Side-chain replacements in an antibody Fv against methylthioribose-1-phosphate isomerase

This site on bacterial methylthioribose-1-phosphate isomerase posed a problem of mixed chemistry. Nonpolar side chains lay among charged groups and exposed backbone, so a binder had to cover the oily patches without stranding polar atoms away from water.

Target sequence: MDETRPRNQGSQLTAFELGQNGVPHTIIADNTGGHLMQHGMVDMVIVGSDRTTAQGDVANKIGTYLKAVAAFDNGVPFYAALPTFSIDLKIKDGLREIPIETRGEEEIKYMTGLTCDGRTETILIAPEQSRAVNYGFDVTPAHLVTALITERGICKASEEAIKTLFLNQ

Starting Fv: VH: QVQLVQSGAEVKKPGASVKVSCKGSGYPVWMAQIHWVRQAPGQRLEWIGEIISYRDTIKYNQKFKGRVTLTVDISASTAYMELSSLRSEDTAVYYCARGFPRGRLAIWGQGTLVTVSS VL: DVVMTQSPLSLPVTPGEPASISCRSSQSLVNSNGYNVLNWYLQKPGQSPQLLIYGVSNRASGVPDRFSGSGSGTDFTLKISRVEAEDVGVYYCMQSLNSLLTFGQGTKVEIK

Predicted structure:
Amino acid sequence: MDETRPRNQGSQLTAFELGQNGVPHTIIADNTGGHLMQHGMVDMVIVGSDRTTAQGDVANKIGTYLKAVAAFDNGVPFYAALPTFSIDLKIKDGLREIPIETRGEEEIKYMTGLTCDGRTETILIAPEQSRAVNYGFDVTPAHLVTALITERGICKASEEAIKTLFLNQ
Amino acid sequence: QVQLVQSGAEVKKPGASVKVSCKGSGYPVWMAQIHWVRQAPGQRLEWIGEIISYRDTIKYNQKFKGRVTLTVDISASTAYMELSSLRSEDTAVYYCARGFPRGRLAIWGQGTLVTVSS
Amino acid sequence: DVVMTQSPLSLPVTPGEPASISCRSSQSLVNSNGYNVLNWYLQKPGQSPQLLIYGVSNRASGVPDRFSGSGSGTDFTLKISRVEAEDVGVYYCMQSLNSLLTFGQGTKVEIK
């Protein structure tokens, strides 16, 4: 699983929950997935979705598109696991219609962590005068998504399959 | 628990065709990479081909020279291997297997005996 | 076509003893990413093949640590440190260079 910079939700929250349940896991730097796929160390990629369009485009944490491209290039299946309420049937083309949130540059330039003596500190990790750009999400187009995994079943990332998913209760 | 379940044994005459089915329990085969492998009595394993329906990719062992057709029926969630113009040397057990990258065939069906005799 | 050659083709063993199976390919199995695309399968009597080792040396899920694989390029070895009765069957090496699969002749391991 990824570190998930800059907010570190993967290294902080997900690693904690997996550790509490005794699930074997390894935290990796955010851009490591492509290397692992090239070296045959990955059987599949499973990501979440913050919003899925009617045609099966997946908006998720920044870096998701890169994983999808690397998976596609290496023959690794790429799945999105999501609740059906996160599917927005009013939106079809995610690249054109989903506005992507910009976040503060301070999330890139500073890190917050626990020191070895137990204090929480925030430190500057980039030149003070440098600019940073921080996008929270990207969009993975449907053709890079092998399947959508939902509480209603597994379907293709396509408009027809998604419609059928909602008709079959 | 994940299994691949194949159709039953078949007896065919030379020149006929056979179509073997392969269905996954617990997941649809159209989301997976499916390989077909055969084994004639007393012989080594022999790869027939692979189908990755979600990428519209099919590869065949050239030994079969267009006699084999791999398909996936998406609605039935079933993979098929059809071998035409059967000869006595096509008598073998035919397996389907779920593949992962780099030819890792991790899950195998139970096998389907096809007997070709006059 | 990549030709895979195993030796020995028959390997009678005494339980508790080590066993070693050789696999040689007609060309290097190193792919464009630097990996040796070589796997090992075991077919026990009356059963479907099962994955034993992948990527030369990685044990598949549930495979005991008495099984180990090694080698690179054109020469590969499967070792069983202490053969058990349940290890009988035919062992196959397989290459997957360029996603075209070929198997070795098989090595029949049996209790003598």

All structures here, and all gains and losses in binding, were computational estimates rather than measurements. Binder residues carry the prefix VH or VL and are numbered sequentially along each chain, not by an antibody scheme. Each variant was compared with the template, the best design up to that point.

The first variant, VH Arg102Leu/VL Val37Tyr, replaced a CDR-H3 arginine resting against target Gly40 and a CDR-L1 valine with no consistent contact. As long as this pair was included, the binder was expected to underperform the template. No reliable complex emerged to show which replacement was responsible, and neither was kept.

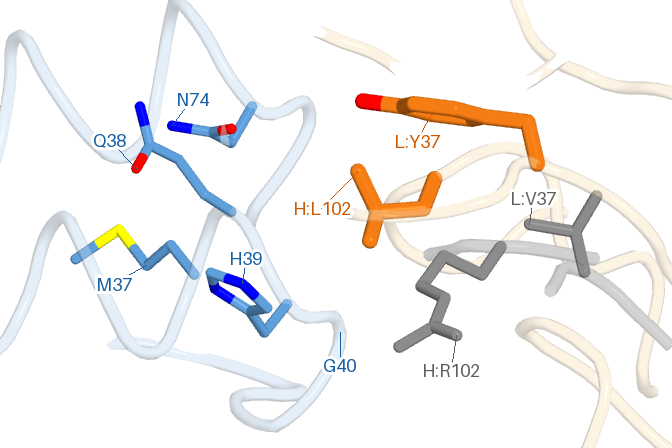
VH Arg102Leu/VL Val37Tyr near target Gln38, His39 and Gly40, with old side chains gray, new ones orange and target residues blue. The close-ups each come from a single predicted structure, whose polar contacts are dashed; the text follows the consensus of the predictions, so the two can differ.

VH Pro101Gly/VL Asn33Ser removed a CDR-H3 proline touching target Val76 and a CDR-L1 asparagine hydrogen-bonded to the backbone of target Gln38. What happened to predicted binding was that it went down, and the template stood. The pose was uncertain, but glycine may have loosened the loop, or serine may have been too short for the bond.

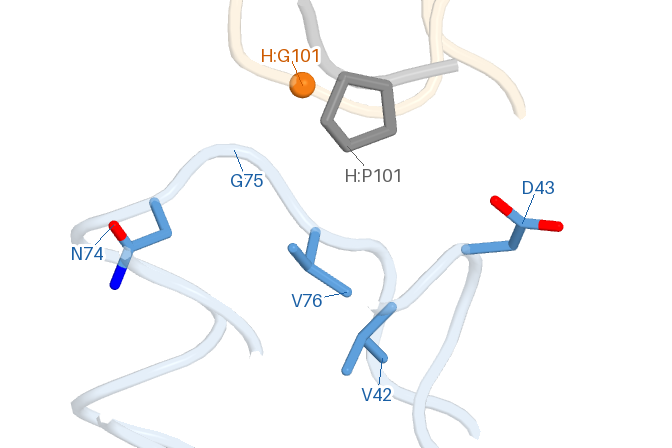
VH Pro101Gly near target Gly75 and Val76.

VH Pro101Leu/VH Arg104His changed the same proline along with the CDR-H3 arginine that formed a salt bridge to target Asp43. The model output was severely impaired binding, with no dependable structure. Histidine, short and mostly neutral, probably made a poor partner for aspartate, though leucine could also have been at fault.

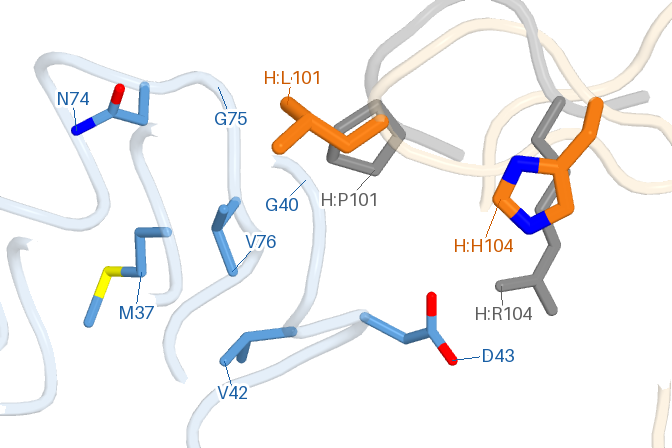
VH Pro101Leu/VH Arg104His near target Asp43 and Val76.

VH Arg55Met altered a CDR-H2 residue that lay against target Phe72 and hydrogen-bonded to its backbone. Weaker binding was computed, and the Fv could not be placed with confidence. Methionine retains a long flexible chain but has no side-chain hydrogen-bond donor, which suggested that arginine's polar end mattered.

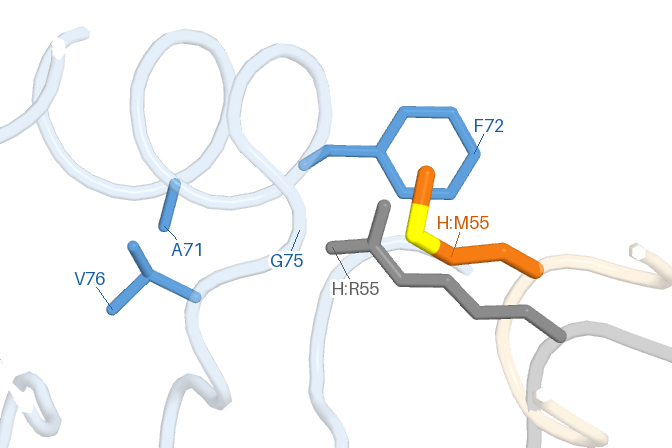
VH Arg55Met near target Ala71 and Phe72.

In VH Met31Ile/VH Arg102Phe, the outgoing CDR-H1 methionine had touched target Tyr79 and Ile154, bonding to the tyrosine through its backbone, while the arginine had met target Gly40. Against the target, this variant was predicted to perform better, and it became the template. VH Ile31 kept the backbone bond, and VH Phe102 covered target Gln38 and Gly40. VH Arg104 gained a bond to the backbone of target Val42, although VL Asn33 let go of target Gln38. A flat ring plausibly suited the exposed backbone around glycine, but this pair alone could not assign the credit.

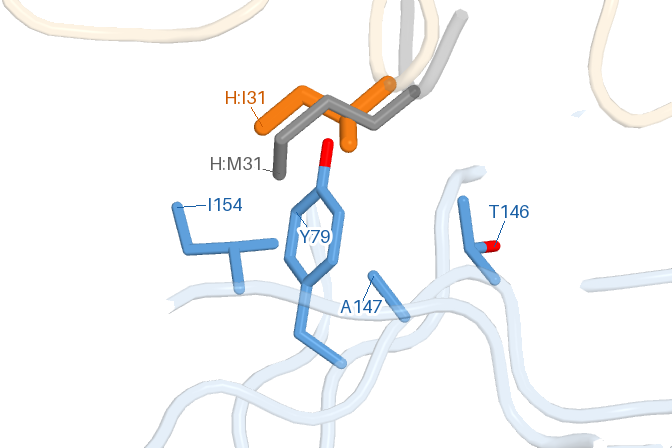
VH Met31Ile near target Tyr79 and Ile154.

VH Pro101Asp put a carboxylate where proline had met target Val76. As long as it was included, the binder was expected to fall far short of the template. No trustworthy pose resulted. A negative charge near target Asp43 may have been unwelcome, and losing proline's rigidity offered an explanation that also fitted the glycine and leucine variants.

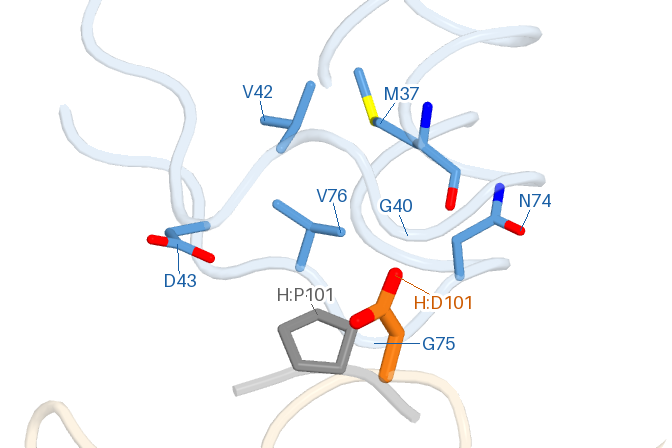
VH Pro101Asp near target Asp43 and Val76.

VH Arg104Lys exchanged one cation for another, where arginine had engaged target Asp43 and the backbone of target Val42. Predicted binding went up, and the replacement was carried forward. Lysine kept the salt bridge without the backbone bond, while VL Asn33 touched target Gln38 again. The smaller charged group may have fitted more easily, but the contacts did not clearly explain the gain.

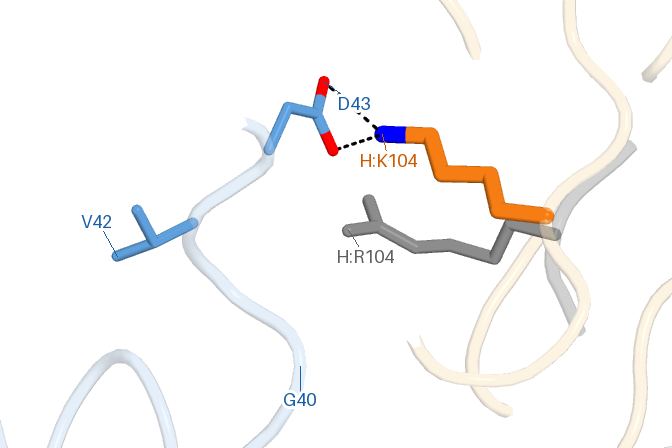
VH Arg104Lys near target Val42 and Asp43.

VH Ile31Phe/VL Tyr35Asn enlarged a residue now touching both target Tyr79 and Ile154, and removed a CDR-L1 ring from target His39 and Gly40. The model returned greatly impaired binding. Yet VH Phe31 additionally reached target Ala147, and VL Asn35 hydrogen-bonded to target His39 and the backbone of target Gln38. These added contacts left the loss unexplained, and the pair was dropped.

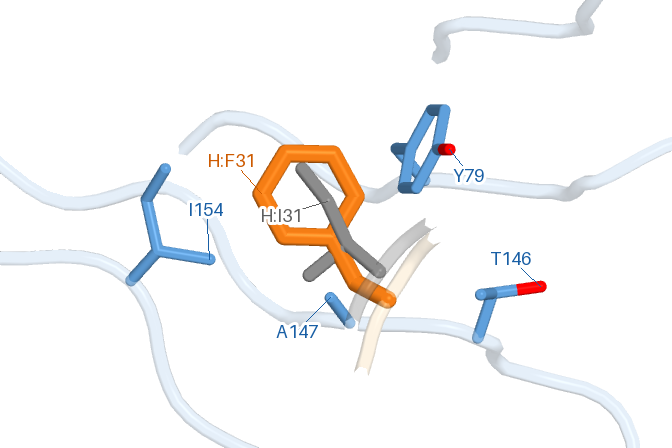
VH Ile31Phe near target Tyr79, Ala147 and Ile154.

VH Tyr54Asn/VL Tyr35Ser substituted small polar groups for a CDR-H2 ring on target Thr146 and the CDR-L1 ring on target His39 and Gly40. Much weaker binding was computed, without a credible bound arrangement. Lost aromatic surface was a possible cause, though the two positions could not be separated here.

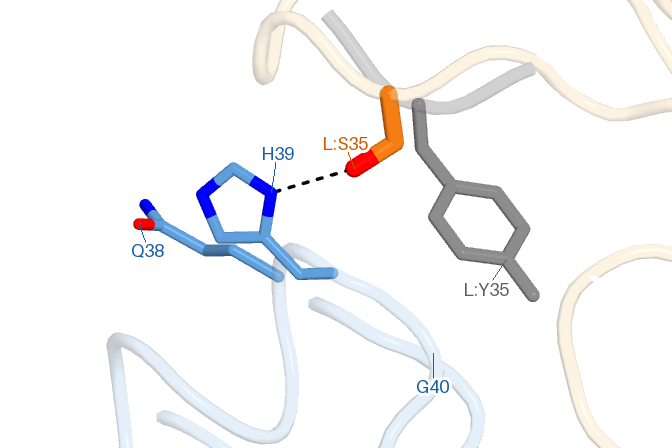
VL Tyr35Ser near target Gln38, His39 and Gly40.

VH Phe102Arg/VH Lys104Arg restored the starting arginines in place of the ring over target Gln38 and Gly40 and the lysine paired with target Asp43. In the prediction, this variant performed far worse than the template. VH Arg104 kept the salt bridge, and VH Arg102 bonded to target Asn74 and the backbones of target Met37 and Gln38. Those bonds may not have repaid the cost of stripping water from arginine.

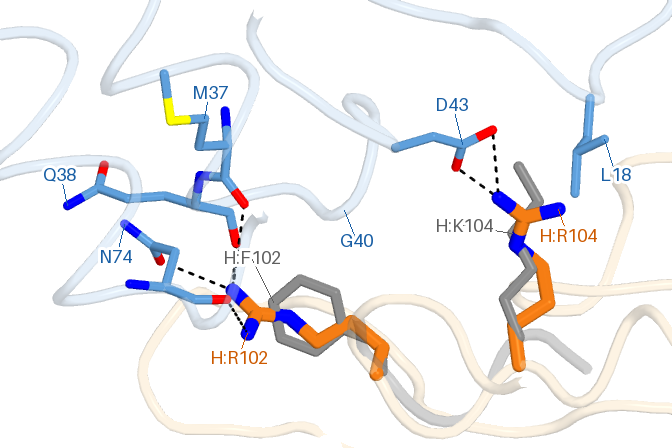
VH Phe102Arg/VH Lys104Arg near target Met37, Gln38, Asp43 and Asn74.

VH Ile31Leu/VH Pro101Lys changed the isoleucine against target Tyr79 and Ile154 and the proline against target Val76. With these included, the binder was expected to underperform the template by a wide margin. Its placement was unresolved. Leucine was the milder change, so suspicion fell on the loss of proline, although neither was isolated.

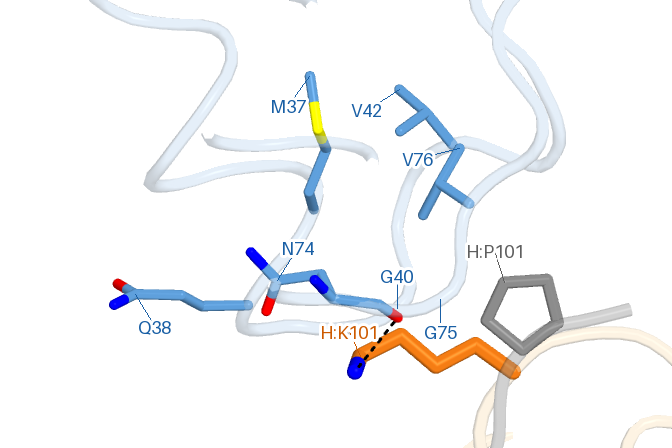
VH Pro101Lys near target Val42 and Val76.

VH Trp30Lys replaced the CDR-H1 indole that spanned target Ala147, Ile154, Cys155 and Lys156. What happened to modelled binding was that it fell sharply, leaving no well-defined complex. Lysine presumably could not cover so broad a patch, and its charge may have been repelled by target Lys156.

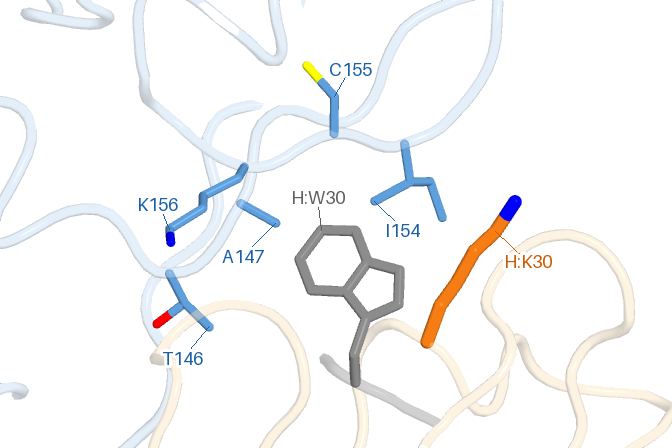
VH Trp30Lys near target Ala147, Ile154, Cys155 and Lys156.

VH Ile31Glu introduced an acid where isoleucine had nestled against target Tyr79 and Ile154. The model output was heavily impaired binding. The geometry remained uncertain, but burying a charge against these largely nonpolar strand residues was a likely penalty.

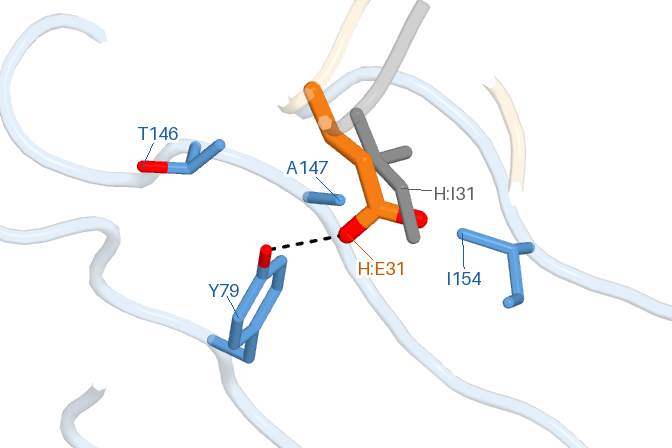
VH Ile31Glu near target Tyr79 and Ile154.

VL Tyr35Ser/VL Tyr54Phe removed the ring on target His39 and Gly40 and took the hydroxyl from a framework tyrosine that only grazed target Gly40. Tighter binding was computed, and both replacements entered the template. VL Ser35 hydrogen-bonded to target His39, while VL Phe54 and VL Asn58 met target Met41. VH Phe102 also reached target His39, and VH Lys104 bonded to the backbone of target Gly40, suggesting a closer fit around this loop. The earlier loss with VL Ser35 thus pointed toward its partner, VH Tyr54Asn, unless VL Phe54 was compensating here.

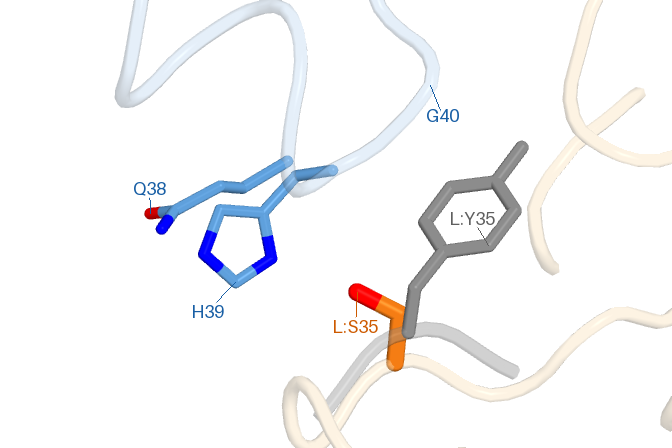
VL Tyr35Ser beside target His39 and Gly40.

VH Phe102Arg, on its own, removed the ring now lying across target Gln38, His39 and Gly40. Against the target, this variant was predicted to perform worse than the template. Arginine bonded to the backbone of target Gln38 but gave up the packing, and VH Lys104 lost its bond to target Gly40. This single replacement supported the inference that aromatic coverage was worth more here than a hydrogen bond.

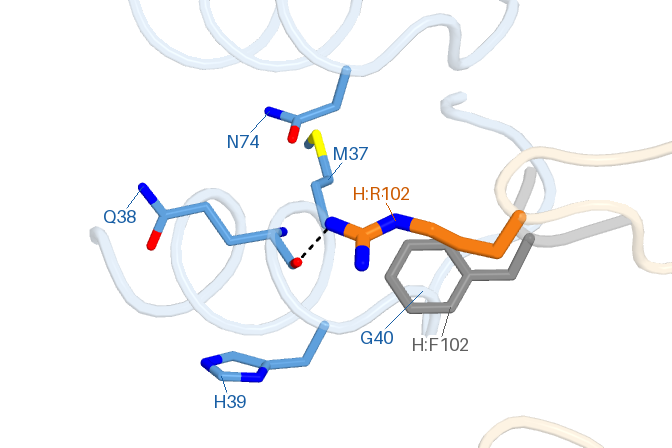
VH Phe102Arg near target Gln38, His39 and Gly40.

VH Trp30Asp/VL Asn33Ser replaced the indole covering target Ala147 and Ile154 through Lys156, and an asparagine once again bonded to the backbone of target Gln38. As long as both were included, the binder was expected to trail far behind the template. VH Asp30 made no stable contact, and VL Ser33 only brushed the target. VH Asp56 gained a salt bridge to target Lys156, but VH Arg55 and VH Arg98 lost their hydrogen bonds. The Fv had apparently shifted, perhaps for want of its tryptophan anchor.

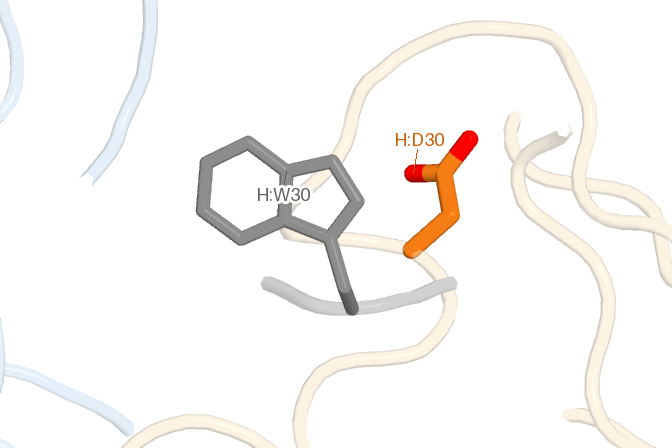
VH Trp30Asp, with the old binder laid onto the new pose and no target residue near enough to draw.

VH Tyr54Val/VH Arg98Asp changed the ring on target Thr146 and reversed the charge of a CDR-H3 residue hydrogen-bonded to target Tyr79. Predicted binding went down steeply, and no convincing pose was found. Either reduced packing or the missing donor could have been responsible, and the template was retained.

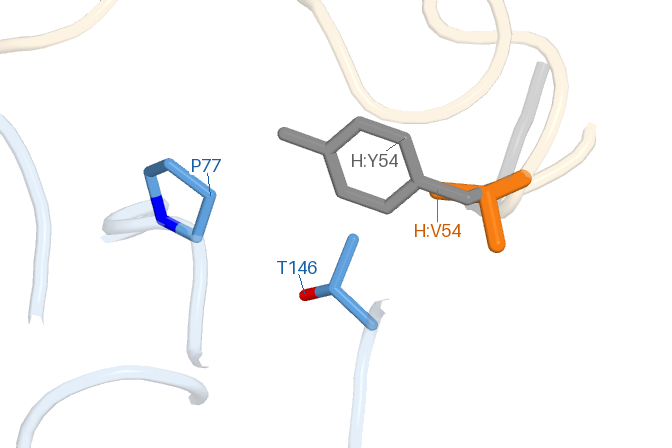
VH Tyr54Val near target Pro77 and Thr146, with the variant laid onto the earlier design's pose.

The best design overall carried VH Met31Ile/VH Arg102Phe/VH Arg104Lys/VL Tyr35Ser/VL Tyr54Phe. It was predicted to bind far better than the starting Fv, with moderate confidence in its modelled interface.

Final Fv: VH: QVQLVQSGAEVKKPGASVKVSCKGSGYPVWIAQIHWVRQAPGQRLEWIGEIISYRDTIKYNQKFKGRVTLTVDISASTAYMELSSLRSEDTAVYYCARGFPFGKLAIWGQGTLVTVSS VL: DVVMTQSPLSLPVTPGEPASISCRSSQSLVNSNGSNVLNWYLQKPGQSPQLLIFGVSNRASGVPDRFSGSGSGTDFTLKISRVEAEDVGVYYCMQSLNSLLTFGQGTKVEIK

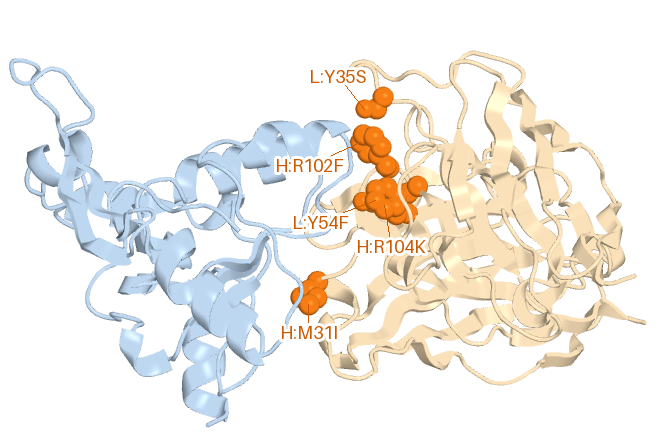
The whole final complex, with the target pale blue, the binder pale orange and side chains that differ from the start as orange spheres.

The predictions favored nonpolar coverage of the target's strand residues, with tryptophan at VH 30 and isoleucine at VH 31. In CDR-H3 they favored proline at VH 101 against target Val76, phenylalanine at VH 102 over target Gln38 to Gly40, and lysine at VH 104 for target Asp43. Arginine at VH 55 was preferred beside the backbone of target Phe72. Support for VH Tyr54, VH Arg98 and VL Asn33, and for VL Ser35 together with VL Phe54, came only from paired replacements and was less certain. The changes to avoid were a charge at VH 30 or VH 31, loss of VH Pro101, and trading the ring at VH 102 for arginine, even when that added hydrogen bonds.